Scientist: An arginine on one of the target's helices stands out in this site, with the antibody's heavy-chain CDR3 running alongside it. The target is a Mor transcription activator domain-containing protein from Acetobacter: MTISAPHTISWLVDAVGDDVALQFLESCAGQRLTVPMKADGSRLASLYGEDVARAICARHGGLHWFVPTCKSWRVAHYARMGMTVNEMAQRAGITFQGVHALLKSGGGRPPRERSVDPRQPDLF

The starting antibody Fv is: VH: DVQLVESGGGLVQPGGSRKLSCAASGFTFSSYYMHWVRQAPEKGLEWVAYITRDGSLKYYADTVKGRFTISRDNPKNTLFLQMTSLRSEDTAMYYCARKYVSGSTVVRGMDVWGAGTTVTVSS VL: DIQLTQSPASLAVSLGQRVTISCRASESLTFFGFNFLQWYQQKPGQPPKLLIYAASNLESGVPARFSGSGSGTDFSLNIHPVEEDDIAMYFCQQKLNNPLTFGGGTKLEIK

Here is the predicted structure of the unmutated complex.
Amino acid sequence: MTISAPHTISWLVDAVGDDVALQFLESCAGQRLTVPMKADGSRLASLYGEDVARAICARHGGLHWFVPTCKSWRVAHYARMGMTVNEMAQRAGITFQGVHALLKSGGGRPPRERSVDPRQPDLF
Amino acid sequence: DVQLVESGGGLVQPGGSRKLSCAASGFTFSSYYMHWVRQAPEKGLEWVAYITRDGSLKYYADTVKGRFTISRDNPKNTLFLQMTSLRSEDTAMYYCARKYVSGSTVVRGMDVWGAGTTVTVSS
Amino acid sequence: DIQLTQSPASLAVSLGQRVTISCRASESLTFFGFNFLQWYQQKPGQPPKLLIYAASNLESGVPARFSGSGSGTDFSLNIHPVEEDDIAMYFCQQKLNNPLTFGGGTKLEIK
């Protein structure tokens, strides 16, 4: 399954995958980060993991970076996961009506469905 | 084996309180959303509430909002439903059910249900 | 609130025939290309059993004679061929908006 990431975050998604990038955005979206020059031993690596920190430092090392909100992309993933619109709204930090507006604005382009065994939850 | 077992039902007077429990076994409880669903005698199914994996978000049907509280104790693999201000229309079989929500899957249903526990609200 | 209307409310068919149960939603259940509609089977004295999730995906352990289809507001559960073990109530359920809601149910009997 592929839900296209916006240009502002696609480089991170390419490096660490959708789920890890989504978790990072849930923590940091809309905030300004002071990005260290290198990932090793950084607070960024301690908080979000080595792979995330390396990707961010490679792109924005030594800079201030305003983390994009990516609301449309996040809502599309929440929908894929089967969250209710009410929960999508809570997690994306927008209103119930805002979630529906994202669908109408074309940010709701249907993603290609991933062929995943529905029983994978039993692996936990 | 994956199992959910409800308990705590029984007879209660109108205006009374009751706390239901749902004991989970055979799976990683903290990885699942949990639901309460009820069914009045000879009637259809009515969703009551659900709670997210870590308990951070809780949602209720309008018919129970303000009277019922869903909660979970992940270390003890237990789901709860605290019911207060009970009414005759709350008389039902109460089921707990799990639902998987993951970044690797698509929209899922409630795949495991308990056998239920009956709450009867009567004077 | 999203209402789900099932039809028929009950039916009786001969073994081996095809059954189609309809579920119509008051609002679209298709969101970002995903269908927020499930089907459950409930036999007397038992809890519901998940048959179909996301409108058309067969739950593990469910016989291939069950299938689901539809999108938007119109969904169907199909059973072919009908067997004795299929005597039950059938419910559709939406999970798009709170409150989550079930259809009124369809009772299937064998003639």
């Amino acid at each position: 399954m592929t839900i296209s990431a916006p240009h502002t975050i696609s480089w991170l998604v390419d490096a660490v995958g959708d789920d890890v990038a989504l978790q990072f955005l849930e923590s940091c979206a809309g905030q300004r980060l002071t990005v260290p020059m290198k990932a090793d031993g950084s607070r960024l690596a301690s908080l979000y993991g080595e792979d995330v920190a390396r990707a961010i430092c490679a792109r924005h090392g030594g800079l201030h970076w305003f983390v994009p909100t990516c609301k449309s992309w996040r809502v599309a993933h929440y929908a894929r996961m089967g969250m209710t619109v009410n929960e999508m709204a809570q997690r994306a930090g927008i209103t119930f009506q805002g979630v529906h507006a994202l669908l109408k604005s074309g940010g709701g382009r249907p993603p290609r469905e991933r062929s995943v065994d529905p029983r994978q939850p039993d692996l936990f | 084996d994956v199992q959910l077992v409800e308990s705590g039902g029984g007879l209660v007077q109108p205006g009374g309180s009751r706390k239901l429990s749902c004991a989970a076994s055979g799976f990683t409880f903290s990885s699942y959303y949990m639901h309460w669903v009820r069914q009045a005698p000879e009637k259809g199914l009515e969703w009551v509430a659900y709670i997210t994996r870590d308990g951070s978000l809780k949602y209720y049907a309008d018919t129970v909002k303000g009277r019922f509280t869903i909660s979970r104790d992940n270390p003890k693999n237990t789901l709860f439903l605290q019911m207060t201000s009970l009414r005759s229309e709350d008389t039902a079989m109460y089921y707990c059910a799990r639902k998987y929500v993951s970044g690797s899957t698509v929209v899922r249903g409630m795949d495991v249900w308990g056998a239920g526990t009956t709450v009867t609200v009567s004077s | 609130d999203i209402q789900l209307t099932q039809s028929p409310a009950s039916l009786a068919v001969s073994l081996g025939q095809r059954v189609t149960i309809s579920c119509r939603a008051s609002e679209s259940l298709t969101f970002f290309g995903f269908n927020f509609l499930q089907w459950y089977q409930q036999k007397p004295g038992q809890p519901p059993k998940l048959l179909i999730y996301a409108a058309s995906n067969l739950e593990s352990g469910v016989p291939a004679r069950f299938s689901g289809s539809g999108s938007g507001t119109d969904f169907s559960l199909n059973i072919h061929p009908v067997e004795e073990d299929d005597i039950a109530m059938y419910f559709c359920q939406q999970k798009l908006n709170n409150p989550l809601t079930f259809g009124g149910g369809t009772k299937l009997e064998i003639k």

Colleague: All structures and effects here come from computation, with no experimental measurement. Numbering is sequential along each chain. H: and L: mark heavy- and light-chain residues, while target residues, like that arginine, R80, have no prefix. Each trial is compared with the reference, the best design so far.

Scientist: What does the first trial, H:Y33N/H:L57I/L:F36L, do?

Colleague: Predicted affinity falls sharply. In the reference, H:Y33 hydrogen-bonds to E87 and R91, H:L57 rests against E87 and Q90, and L:F36 covers A79, G82 and M88. The variant has no reliable pose. Losing two aromatic rings may cost reach and surface, but the edits cannot be judged separately.

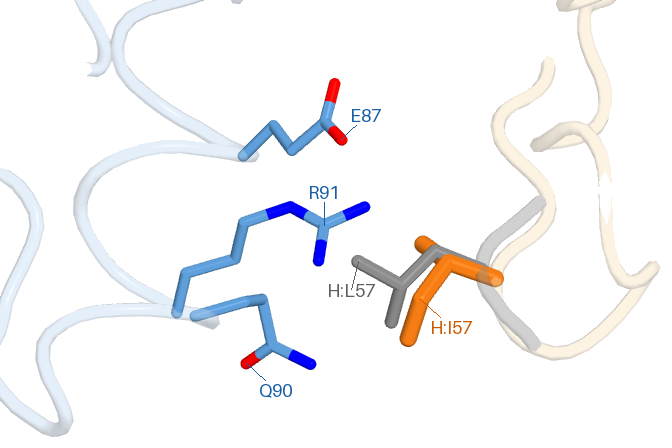
H:L57I near E87, Q90 and R91, overlaid on the reference pose, with the old side chain gray, the new one orange and target residues blue. Only one of the repeated predictions is pictured each time, with dashes for its possible hydrogen bonds; some don't hold up in repeat predictions, and the text doesn't count them.

Scientist: And H:Y50N?

Colleague: The calculation strongly disfavors it. This CDR-H2 tyrosine lies against T84 and hydrogen-bonds to both T84 and E87. The variant cannot be placed confidently, probably because asparagine is too short to make those bonds.

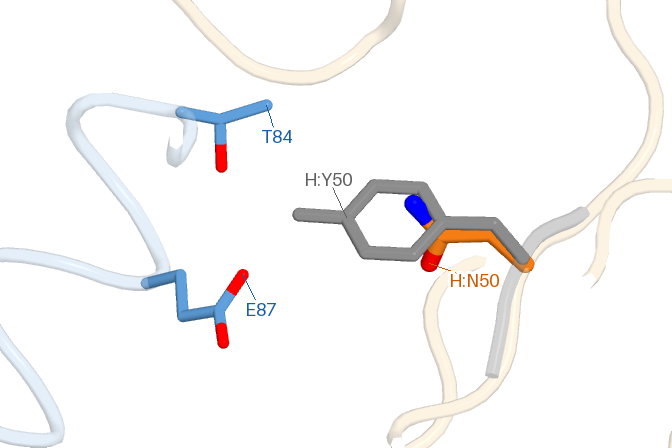
H:Y50N overlaid on the reference pose, with T84 and E87.

Scientist: How about H:Y100N, in CDR-H3?

Colleague: The predicted effect is strongly negative. H:Y100 has no consistent target contact, so the contacts do not explain why the pose becomes uncertain.

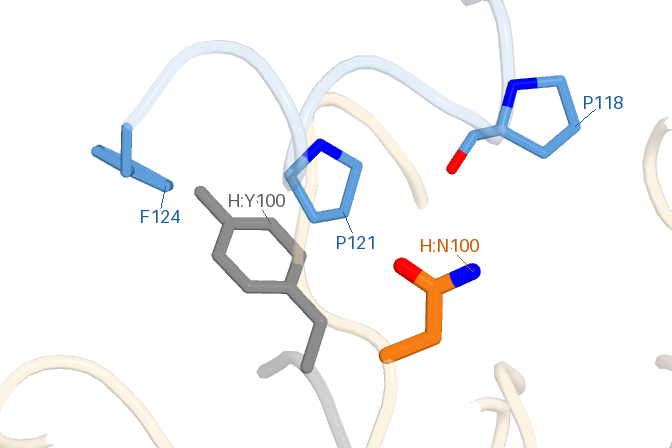
H:Y100N overlaid on the reference pose, with P118, P121 and F124.

Scientist: What comes of H:Y33K/H:R98Y?

Colleague: It is expected to be a much weaker binder, with no dependable pose. Lysine could pair with E87, but it lacks tyrosine's ring and might be repelled by R91. H:R98 has no stable target contact, though its replacement could also contribute.

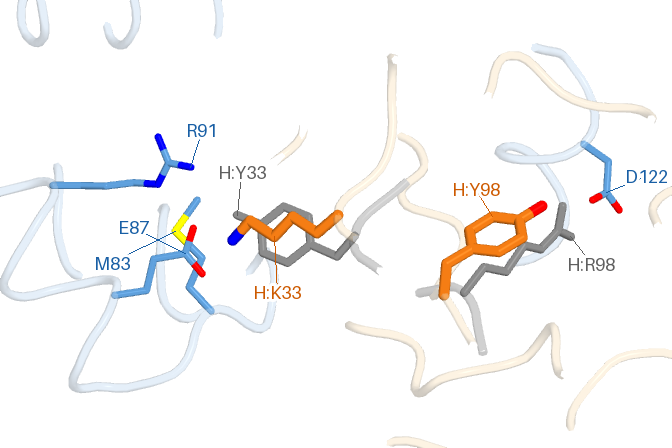
H:Y33K/H:R98Y overlaid on the reference pose, with M83, E87, R91 and D122.

Scientist: And H:R98G/H:Y100I?

Colleague: That pair is expected to hurt badly. Neither original residue touches the target consistently, yet no clear pose emerges. Glycine might loosen the base of CDR-H3, but that is a guess.

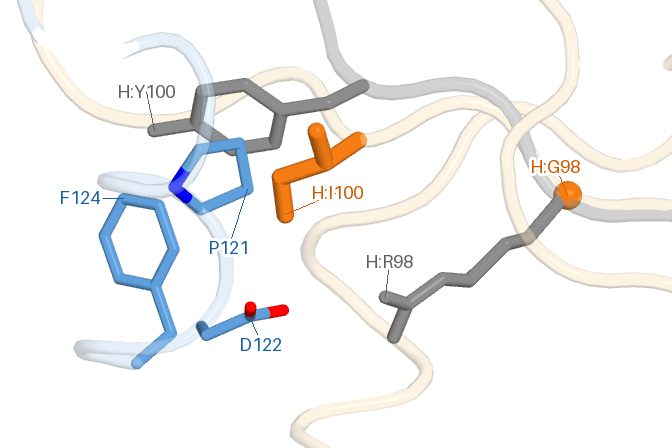
H:R98G/H:Y100I overlaid on the reference pose, with P121, D122 and F124.

Scientist: What happens with H:Y59Q?

Colleague: Predicted affinity drops steeply. The CDR-H2 tyrosine lies against N86 and E87, and the variant has no trustworthy pose. A flexible glutamine presumably cannot replace that flat surface. The starting design remains the reference.

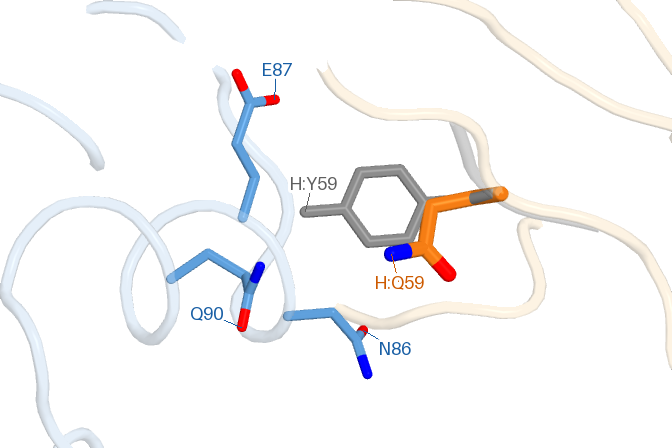
H:Y59Q overlaid on the reference pose, with N86, E87 and Q90.

Scientist: What about H:Y100L?

Colleague: Predicted affinity rises, and this becomes the reference. Where tyrosine had no lasting contact, leucine just grazes M81, while L:F32 loses its contact with G108. These small shifts do not explain the gain.

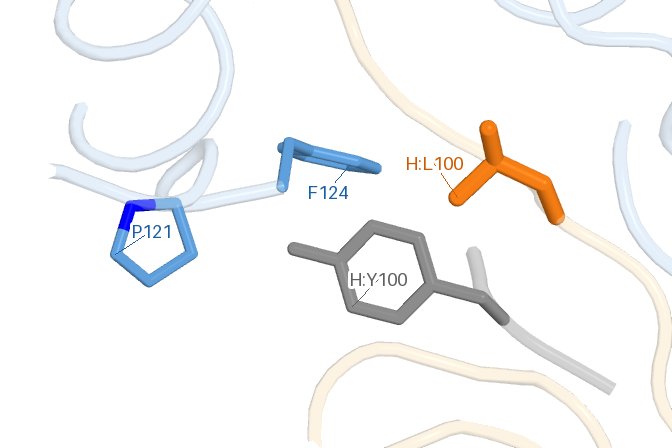
H:Y100L with P121 and F124.

Scientist: On that reference, how does H:L57A/H:S102A/H:V106M fare?

Colleague: It is heavily disfavored by the calculation. H:L57 sits against E87, Q90 and R91, H:S102 hydrogen-bonds to D122, and H:V106 touches R80 and E113. The variant's pose is unresolved. The alanines remove bulk and a hydroxyl, and either loss, or the longer methionine, could be responsible.

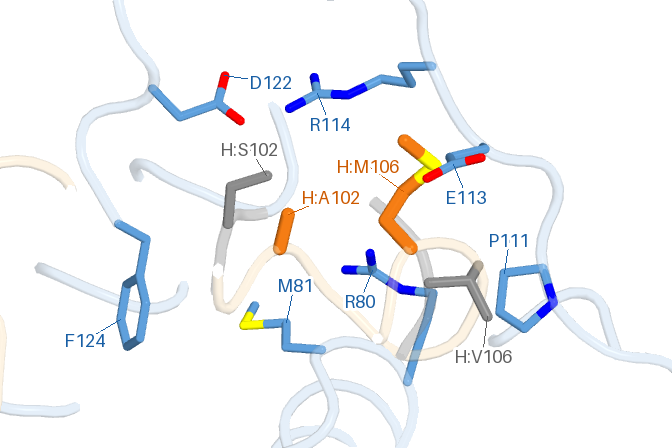
H:S102A/H:V106M overlaid on the reference pose, with R80, E113 and D122 among the residues drawn.

Scientist: And H:R53V/H:V106W/L:F31L?

Colleague: A much weaker binder is expected, again without a reliable pose. H:R53 hydrogen-bonds to the backbone of L123 and F124, which a valine side chain cannot do. Tryptophan might crowd R80 and E113, and leucine offers less surface than L:F31, which spans V85, M88, V99, H100 and L103. No edit can be singled out.

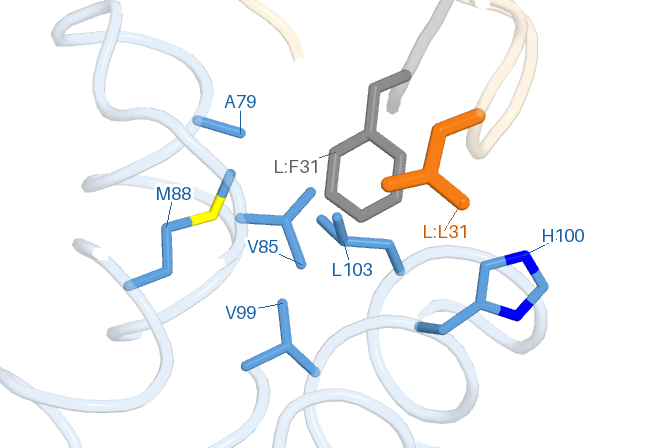
L:F31L with V85, M88, V99, H100 and L103 among the residues drawn.

Scientist: What does H:S102V do?

Colleague: It is expected to hurt greatly. Serine hydrogen-bonds to D122, and with valine the pose is uncertain. The missing hydroxyl, or the added branching within CDR-H3, may be the cause.

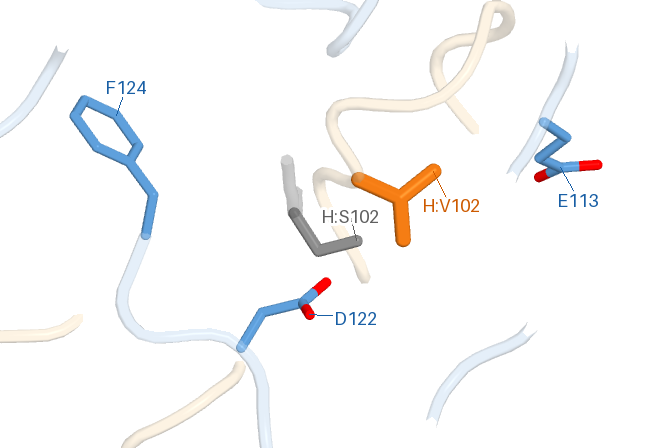
H:S102V overlaid on the reference pose, with E113, D122 and F124.

Scientist: How does H:G103F/L:F31L/L:K95Q turn out?

Colleague: The calculation favors it, and all three edits join the reference. H:F103 keeps glycine's backbone hydrogen bond to R80 and adds a ring against D19, L22, Q23, M81 and F124. In CDR-L3, L:K95 only brushed G82, M83 and T84, whereas L:Q95 hydrogen-bonds to the G82 backbone. L:L31 retains just H100 and L103, while L:F32 loses V75 and L:F34 loses A79. The new packing and bond plausibly outweigh these losses, though no edit is isolated.

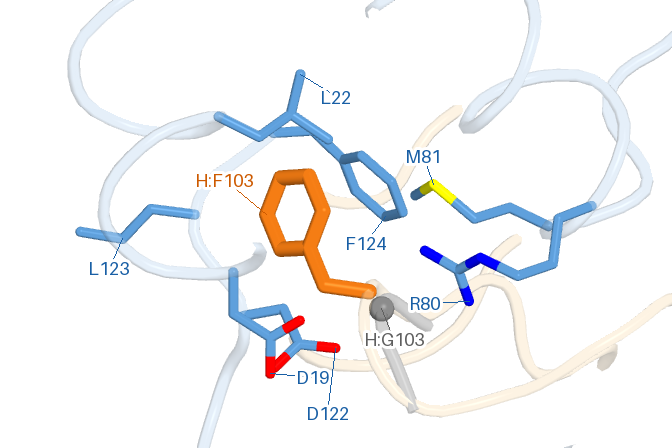
H:G103F with D19, L22, R80, M81 and F124 among the residues drawn.

Scientist: What about H:L100D/H:V106Q?

Colleague: The predicted effect is positive, so both are carried forward. H:D100 skims M81, where leucine had no persistent contact in the reference. H:Q106 stays against R80 but loses valine's contact with E113. H:Y59 picks up N86, and H:F103 leaves F124. Polar side chains may suit partly exposed positions, but the contacts give no clear explanation.

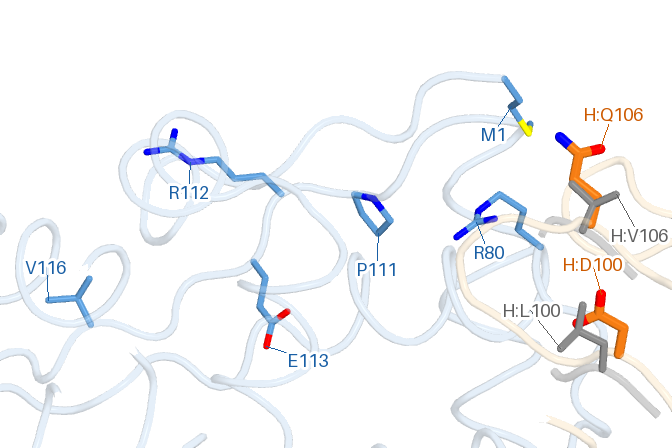
H:L100D/H:V106Q with R80, P111 and E113 among the residues drawn.

Scientist: And L:F34Y/L:F36N, in CDR-L1?

Colleague: Predicted affinity is essentially unchanged, so the reference stays. L:Y34 keeps R80 and trades M1 for A79. L:N36 only grazes G82, where phenylalanine covered A79, G82 and M88. Meanwhile L:L31 gains M88 and loses H100, and L:F32 loses M1. Neighbors picking up A79 and M88 may offset the missing ring.

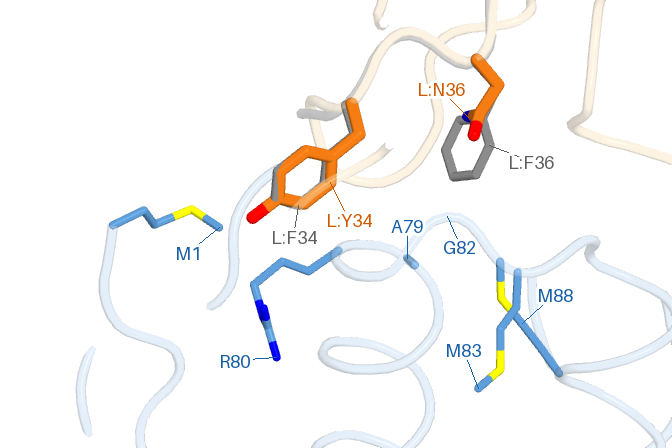
L:F34Y/L:F36N with M1, A79, R80, G82, M83 and M88.

Scientist: What is the result of H:Y50F/L:F32G/L:L100F?

Colleague: Predicted affinity falls a long way, and no pose is convincing. H:Y50F removes the hydroxyl that bonds to T84 and E87. L:F32G deletes a ring nestled among M1, I3, A76, L103 and G108. L:L100F enlarges a residue that scarcely reaches T84. The first two look costly, but their shares are unknown.

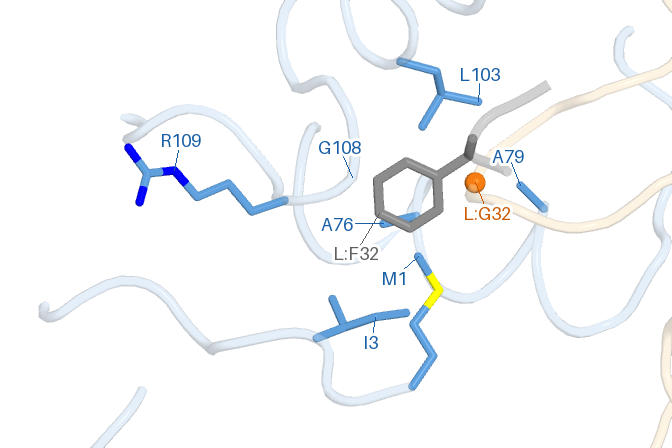
L:F32G overlaid on the reference pose, with M1, I3, A76, L103 and G108 among the residues drawn.

Scientist: Which design is best overall?

Colleague: The one carrying H:Y100D/H:G103F/H:V106Q/L:F31L/L:K95Q, which has a confident modelled interface and is expected to bind far more strongly than the start: VH: DVQLVESGGGLVQPGGSRKLSCAASGFTFSSYYMHWVRQAPEKGLEWVAYITRDGSLKYYADTVKGRFTISRDNPKNTLFLQMTSLRSEDTAMYYCARKDVSFSTQVRGMDVWGAGTTVTVSS VL: DIQLTQSPASLAVSLGQRVTISCRASESLTLFGFNFLQWYQQKPGQPPKLLIYAASNLESGVPARFSGSGSGTDFSLNIHPVEEDDIAMYFCQQQLNNPLTFGGGTKLEIK

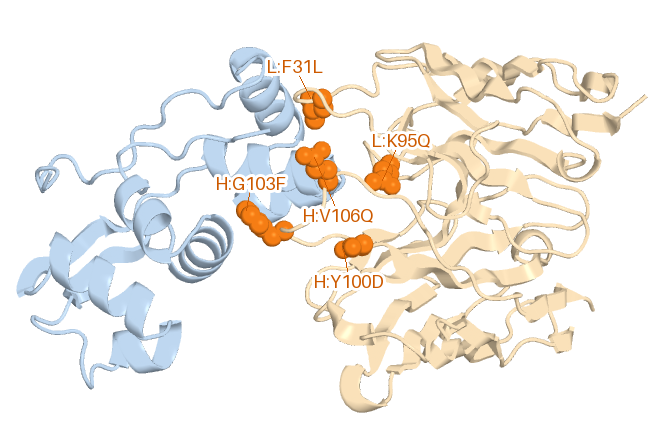
The final complex, with the target pale blue, the binder pale orange and side chains that differ from the start as orange spheres.

Scientist: So what does this target want from a binder?

Colleague: The predictions favor tyrosines at H:33, H:50 and H:59 around T84, N86, E87 and R91, with H:L57 alongside. R80 takes backbone hydrogen bonds from H:F103, H:T105 and H:V107, and the favored design puts an aromatic ring at H:103 against L22 and H77. CDR-L1 supplies hydrophobic cover, notably L:F32 by A76 and L103, while CDR-L3 hydrogen-bonds to G82, V85 and N86, including through L:Q95.

The predictions argue against replacing H:Y50 or H:Y59 with smaller amides, or H:S102 with valine. Edits to H:Y33 and L:F32 are also suspect, though seen only in combinations. L:F36 can go when L:F34Y accompanies the change. H:100 accepts leucine, or aspartate together with H:Q106, yet asparagine is disfavored, so even a position with little target contact needs care.